# Tuning a helical minibinder against a GIY-YIG domain-containing protein

A tyrosine on one strand of the target, a GIY-YIG domain-containing protein, offers both a ring to lean on and a hydroxyl for hydrogen bonding. The site also includes helical leucines, a loop proline and several lysines.

Target sequence: MEEKKETIQKNYTYILKCSDGTLYTGWTNDLTKRLKAHNDGRGARYTKTRRPVALAYYESFCSKEEAMRREYEIKHLTRKEKEKLIQNQKENPA

Starting 63-residue minibinder: QSAEELMRELERLLEEAKRLSPEAEEAAESVRRAVKQGGGSAEVIEGSIRFLKIIIEEEKQQQ

In silico complex, binder last:
């Protein structure tokens, strides 16, 4: 029996910094499991050969649709634009 | 923030996460391995601190 059904489900859009310096964008409804999977080599083909990965940026949402939409938007940003998101969050931590 | 200060904060957060649940402990161990694989770079440590804070917040919201 799962005691945690009453918890509001958070959804995340995130950017990982890979070991080769490249950036990977994704979304998830369970950031803990997802980041662990990436570093364990079960997260995505791209990150498997580029471990370790580091969480560089995240946004949280109440709905998965919002997180998925934001992932699409961020995935299509330039590297420079993604770096700006990362830097701004470093200067204004949640 | 010096690398030593980052490592102290990281270790503190790792211990906190470890006490919250078996799932958080597994994620914390994954973080420890990633930091070692990254050679102790400040960037990987900073990202790990960010991740650990999220793990801790999520676990507390599940209580």
């Amino acid at each position: 029996m799962e005691e945690k059904k009453e918890t509001i489900q958070k959804n995340y859009t995130y950017i990982l910094k890979c070991s080769d310096g490249t950036l990977y964008t994704g979304w998830t409804n369970d950031l803990t499991k997802r980041l662990k999977a990436h570093n364990d080599g079960r997260g995505a083909r791209y990150t498997k050969t580029r471990r370790p990965v580091a969480l560089a940026y995240y946004e949280s949402f109440c709905s998965k649709e919002e997180a998925m939409r934001r992932e699409y938007e961020i995935k299509h940003l330039t590297r420079k634009e993604k770096e700006k998101l990362i830097q701004n969050q470093k200067e204004n931590p949640a | 923030q010096s690398a030593e200060e980052l490592m102290r904060e990281l270790e503190r957060l790792l211990e906190e996460a470890k006490r919250l649940s078996p799932e958080a402990e597994e994620a914390a161990e994954s973080v420890r391995r990633a930091v070692k694989q990254g050679g102790g770079s400040a960037e990987v440590i900073e990202g790990s601190i960010r991740f650990l804070k999220i793990i801790i917040e999520e676990e507390k919201q599940q209580q």

All structures and binding changes here come from computation, and none is measured at the bench. Each step swaps binder residues in the best design so far and is compared with that design.

## Step 1: Ser30→Asp

Ser30, on binder helix 2, rests against target Lys36. The predicted effect of the swap is strongly negative, so it is dropped. The calculation finds no reliable placement for the variant. An acid beside a lysine looks reasonable, and the starting contact doesn't explain the loss.

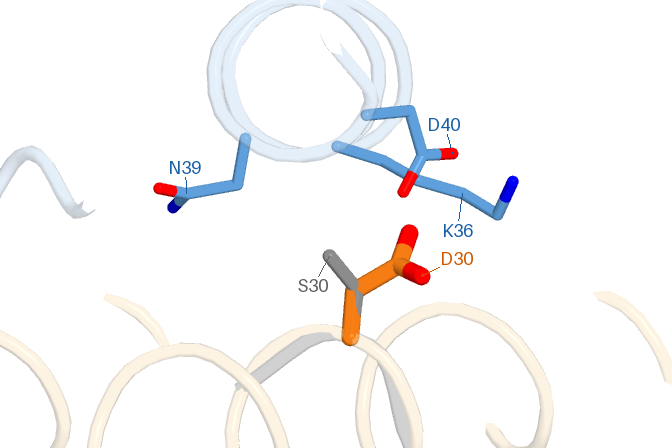
Ser30→Asp laid onto the earlier pose near target Lys36, Asn39 and Asp40, with the old side chain gray, the new one orange and target residues blue. Only one of the repeated predictions is pictured each time, with dashes for its possible hydrogen bonds; the text goes by what most predictions agree on, which may be fewer bonds.

## Step 2: Ala34→Tyr + Glu58→Ser

Ala34 on helix 2 grazes target Asn39 and Pro52, while Glu58 on helix 3 hydrogen-bonds to target Tyr12. The calculation heavily disfavors the pair, and no dependable complex emerges. Crowding by the new ring or loss of the hydrogen bond could be responsible.

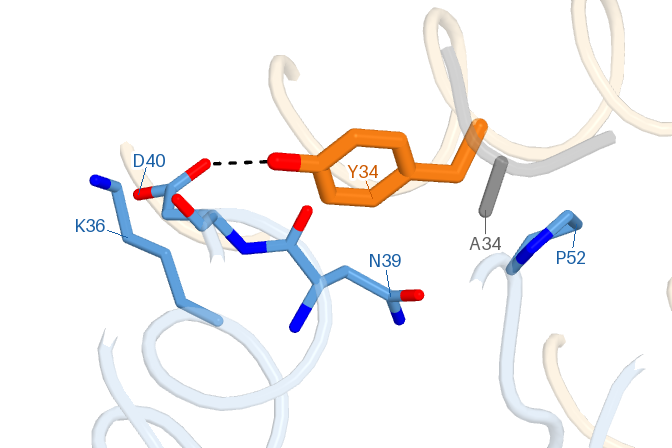
Ala34→Tyr with target Lys36, Asn39, Asp40 and Pro52.

## Step 3: Glu26→Gly

Glu26, on helix 2, lies against target Lys36. Removing its side chain is predicted to be helpful, and Gly26 is carried forward. Glycine hardly reaches the lysine and usually costs helix stability, so the reason for the gain is unclear.

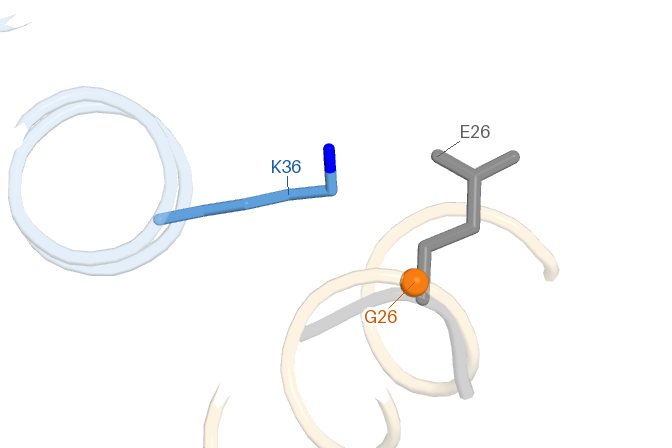
Glu26→Gly beside target Lys36.

## Step 4: Gln37→Asp + Glu58→Tyr

Gln37 on helix 2 sits against target Pro52, and Glu58 holds its hydrogen bond to target Tyr12. This variant is expected to be a much weaker binder and is set aside. It has no trustworthy pose. Aspartate may be too short to cover the proline, or tyrosine may fail to replace the glutamate's bond.

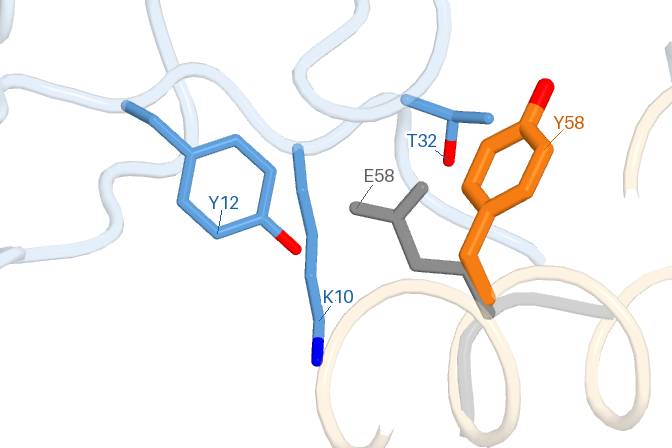
Glu58→Tyr laid onto the earlier pose, with target Lys10, Tyr12 and Thr32.

## Step 5: Gln37→Arg + Val44→Met

Gln37 contacts target Pro52, while Val44 on helix 3 only brushes target Pro52 and Ala54. The calculation favors the pair, and both swaps stay.

Arg37 lies along target Arg51 and Pro52, despite the like charge. Met44 covers target Pro52, Val53 and Ala54, and binder Ala34 settles against target Asn39. Longer side chains probably fill the space around this loop better, though neither swap can be credited alone.

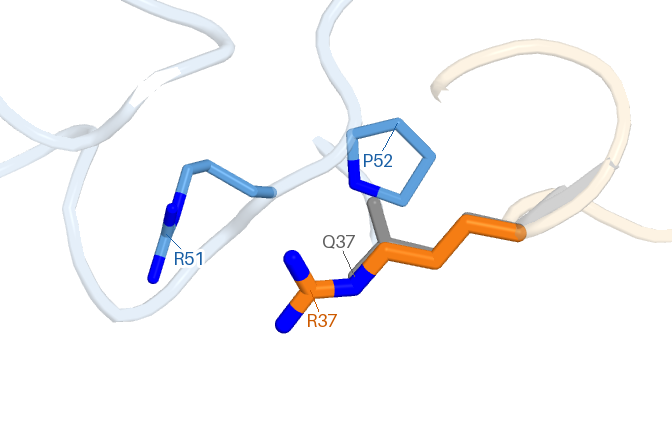
Gln37→Arg with target Arg51 and Pro52.

## Step 6: Phe51→Ile

Phe51, on helix 3, sits on a largely hydrophobic patch of target Leu31, Thr32, Leu35 and Leu55. The swap is predicted to be harmful, so phenylalanine remains.

Isoleucine reaches the same residues, but binder Glu23 loses touch with target Thr32 and Lys33. A smaller, branched side chain may fill the patch less well than a flat ring and shift how the binder sits.

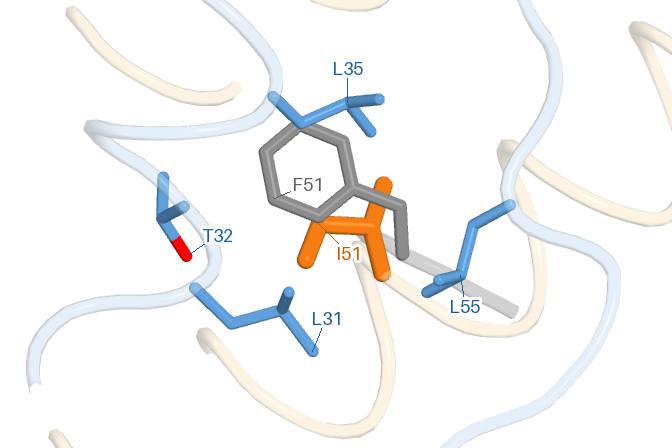
Phe51→Ile against target Leu31, Thr32, Leu35 and Leu55.

## Step 7: Phe51→Leu + Ile54→Trp

Phe51 covers that leucine patch, and Ile54, a turn along, nestles against target Tyr12, Leu31 and Tyr58. The predicted effect is sharply negative, and neither swap is kept. With no credible pose to inspect, one guess is that shrinking one side chain while enlarging its neighbor spoils the fit.

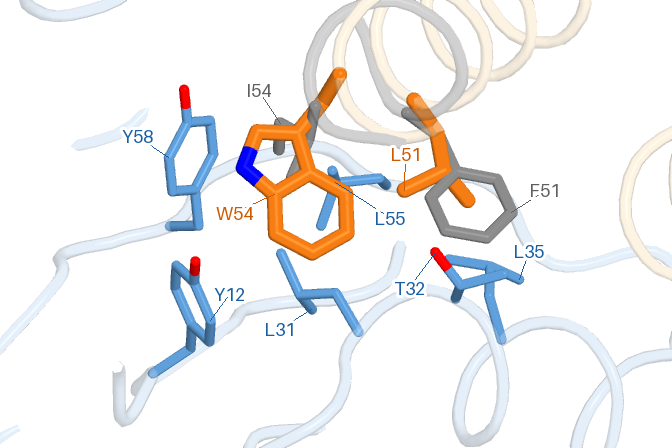
Phe51→Leu + Ile54→Trp with target Tyr12, Leu31, Thr32, Leu35, Leu55 and Tyr58.

## Step 8: Glu43→Asp

Glu43, on helix 3, forms a salt bridge with Lys17 on a target strand. The variant is expected to be a stronger binder and becomes the best design so far. Asp43 keeps both the bridge and the packing. The contacts show no difference, but a shorter acid may give up less freedom on pairing.

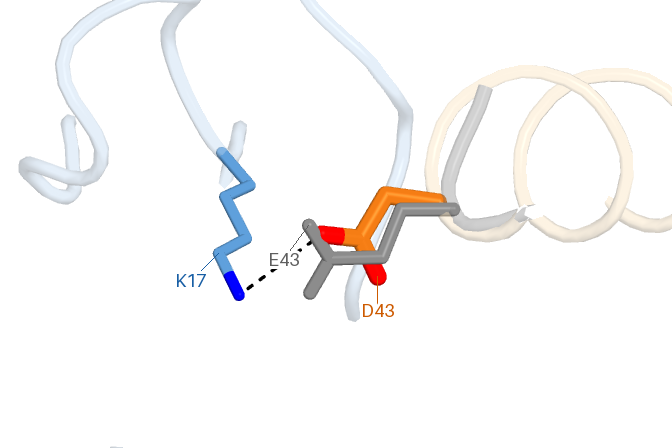
Glu43→Asp beside target Lys17.

## Step 9: Gln61→Ala + Gln62→Ala

At the end of helix 3, these glutamines skim target Lys10 and Thr7, respectively. Trimming them is predicted to be harmless but no improvement, so it isn't adopted. Neither alanine keeps a lasting contact, which suggests this tip contributes little.

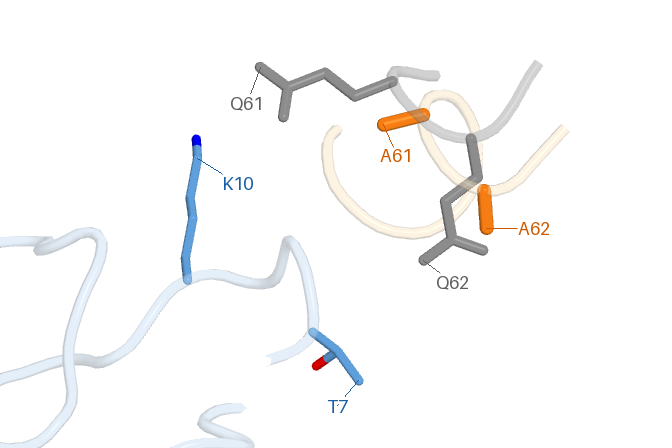
Gln61→Ala + Gln62→Ala near target Thr7 and Lys10.

## Step 10: Asp43→Leu + Phe51→Leu

Asp43 pairs with target Lys17, and Phe51 occupies the leucine patch. The combination is strongly disfavored by the calculation and is discarded.

Leu43 touches target Lys17 and Ala54 but cannot form a salt bridge. Leu51 misses target Leu55, and binder Ile54 comes off target Leu31. Lost charge pairing and looser packing may both contribute.

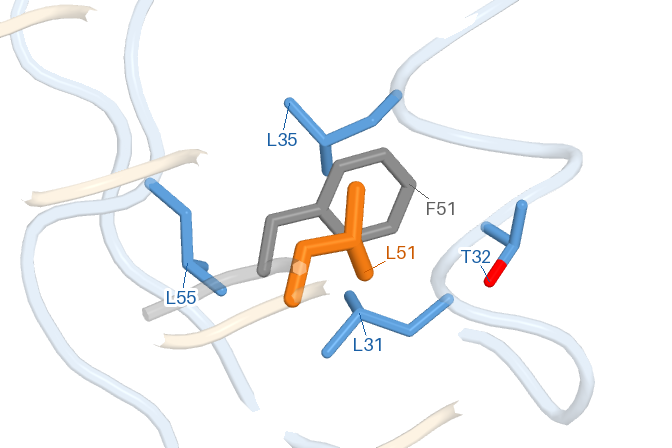
Phe51→Leu with target Leu31, Thr32, Leu35 and Leu55.

## Step 11: Glu23→Pro + Arg37→Gln + Phe51→Met + Ile55→Arg

Glu23 contacts target Lys33, Arg37 meets target Arg51 and Pro52, Phe51 covers the patch, and Ile55 leans on target Thr32. Together the swaps are predicted to be very harmful, and none survives.

Pro23 loses contact, Gln37 keeps only the proline, and Arg55 scarcely reaches the target, although Met51 still spans the patch. Proline may also distort helix 2, but the causes can't be separated.

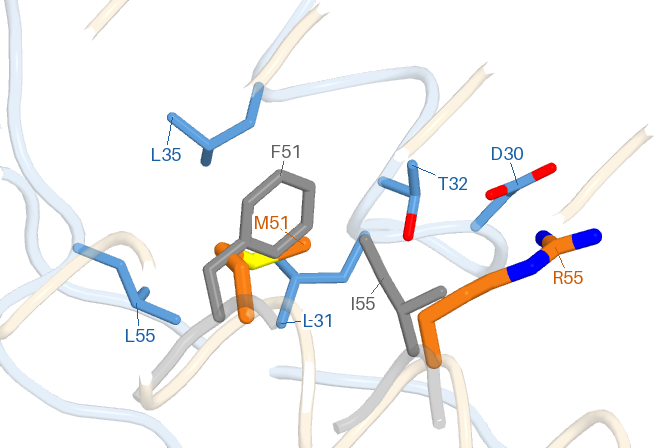
Phe51→Met + Ile55→Arg with target Asp30, Leu31, Thr32, Leu35 and Leu55.

## Step 12: Lys60→Arg

Lys60, on helix 3, has no persistent contact with the target. The predicted effect is neutral, so lysine stays. Arginine finds no partner either, as fits a conservative change outside the interface.

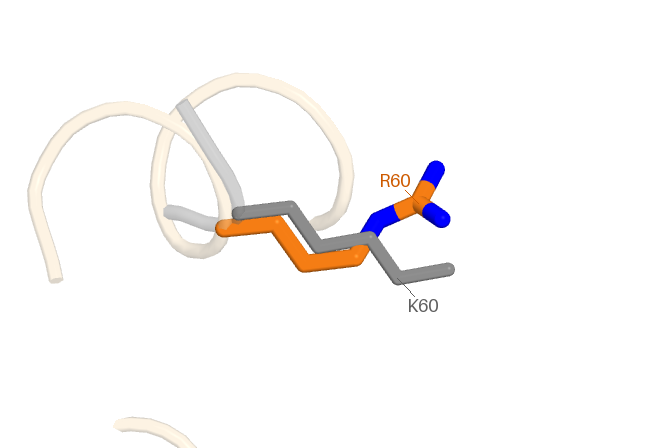
Lys60→Arg, with no target residue close enough to draw.

## Step 13: Ala34→His + Met44→Trp + Ile55→Thr + Glu58→Tyr

Ala34 touches target Asn39, Met44 spans target Pro52 to Ala54, Ile55 meets target Thr32, and Glu58 bonds to target Tyr12. A far weaker binder is expected, and the set is rejected.

His34 adds target Pro52, Thr55 hydrogen-bonds to target Thr32, and binder Asp43 gains a bridge to target Lys90. However, Trp44 misses target Val53, Tyr58 leaves target Tyr12, and binder Arg37 lifts off the loop, perhaps displaced by the new rings. The losses apparently outweigh the additions.

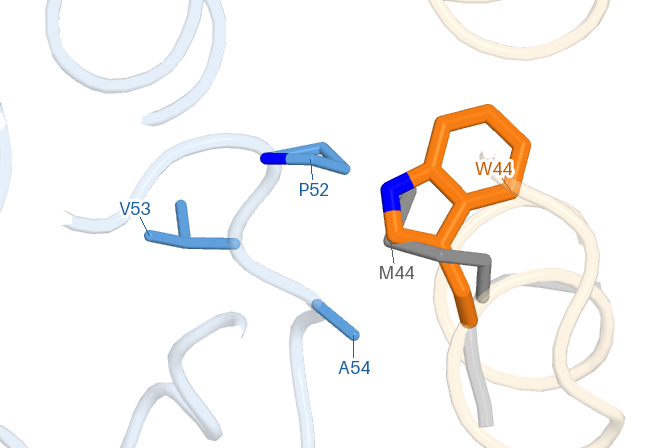
Met44→Trp with target Pro52, Val53 and Ala54.

## Step 14: Ser30→Asp + Ala34→Asn + Glu57→Arg + Gln62→Ala

Ser30 rests on target Lys36 and Ala34 on target Asn39, while Glu57 and Gln62 just graze target Lys10 and Thr7. The predicted effect is positive, and all four swaps are kept.

Binder Asp30 forms a salt bridge with target Lys36. Asn34 stays against target Asn39, whose backbone now accepts a hydrogen bond from binder Arg37. Arg57 and Ala62 make little or no contact, and binder Arg33 loses its bridge to target Asp40.

The new polar contacts plausibly explain the gain, yet Ser30→Asp alone is strongly disfavored in step 1. Context seems to matter: one possibility is that binder Glu26, a turn away and since removed, repels the aspartate.

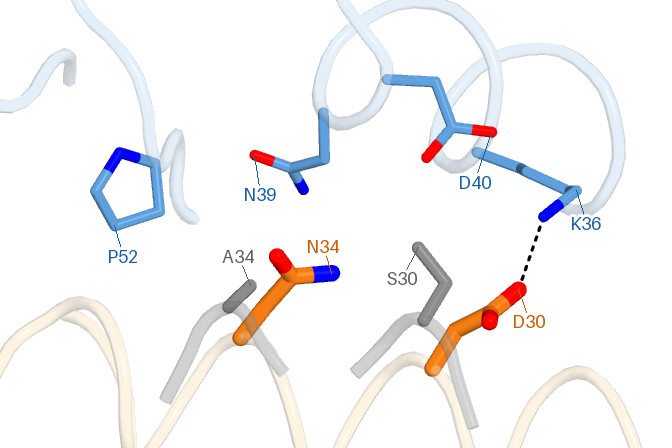
Ser30→Asp + Ala34→Asn with target Lys36, Asn39, Asp40 and Pro52.

## Step 15: Arg37→Ile

Arg37 bonds to the backbone of target Asn39 and lies on target Pro52, close to target Arg51. The calculation is about indifferent to the swap, so arginine is retained. Isoleucine keeps only the proline contact. Relief from charge repulsion may offset the missing hydrogen bond.

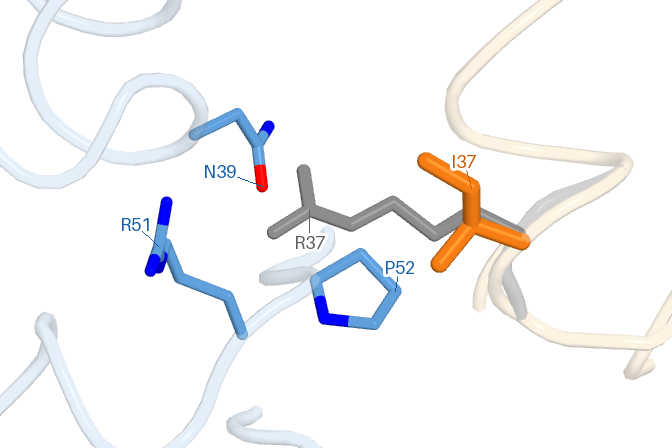
Arg37→Ile with target Asn39, Arg51 and Pro52.

## Step 16: Gly38→Ala

Gly38, on helix 2, sits at the fringe of target Pro52. Predicted binding is essentially unchanged, and the swap is not taken up. Binder Met44 regains target Val53, lost in step 14, but the added methyl hardly meets the proline and probably buries little.

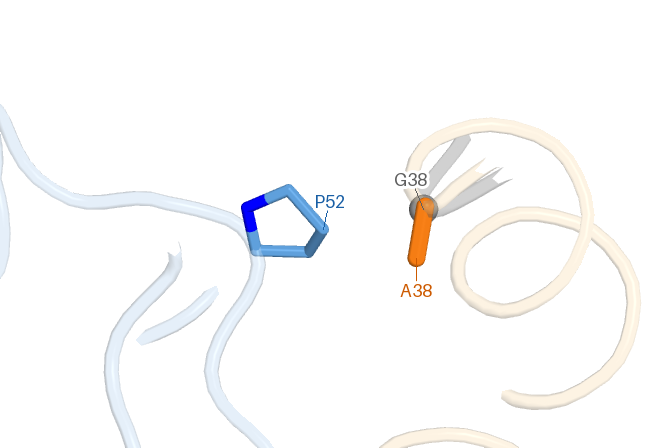
Gly38→Ala near target Pro52.

## What this target wants from a binder

The best design overall comes from step 14 and is expected to be a far stronger binder than the start, with a confidently modelled interface. It carries Glu26→Gly + Ser30→Asp + Ala34→Asn + Gln37→Arg + Glu43→Asp + Val44→Met + Glu57→Arg + Gln62→Ala.

Final sequence: QSAEELMRELERLLEEAKRLSPEAEGAAEDVRRNVKRGGGSADMIEGSIRFLKIIIREEKQAQ

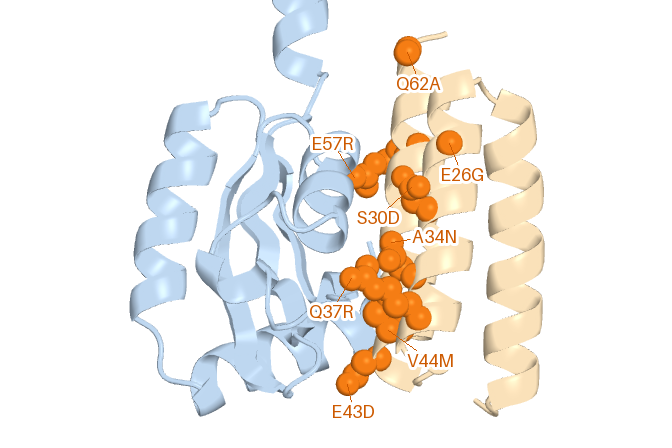
The final complex, with the target pale blue, the binder pale orange and side chains that differ from the start as orange spheres.

The predictions favor a hydrophobic center on helix 3, with Phe51 on the target's leucine patch and Ile54 against target Tyr12, Leu31 and Tyr58. Beside it, binder Glu58 hydrogen-bonds to target Tyr12, and binder Arg50, never varied, bonds to the backbone of target Leu55.

Around target Pro52, they favor methionine at binder position 44 together with arginine or isoleucine at 37. Acids suit the target's lysines: Asp43 for Lys17, the untested Glu46 for Lys90, and Asp30 for Lys36, the last favored only in a background that includes Gly26 and Asn34. Binder positions 60 to 62 appear to matter little.

The calculations argue against replacing Phe51 with a smaller, nonaromatic side chain. They also disfavor variants that remove the acid at 43 or 58 or put bulky rings at 34, 44 or 54, although those warnings rest on combined swaps.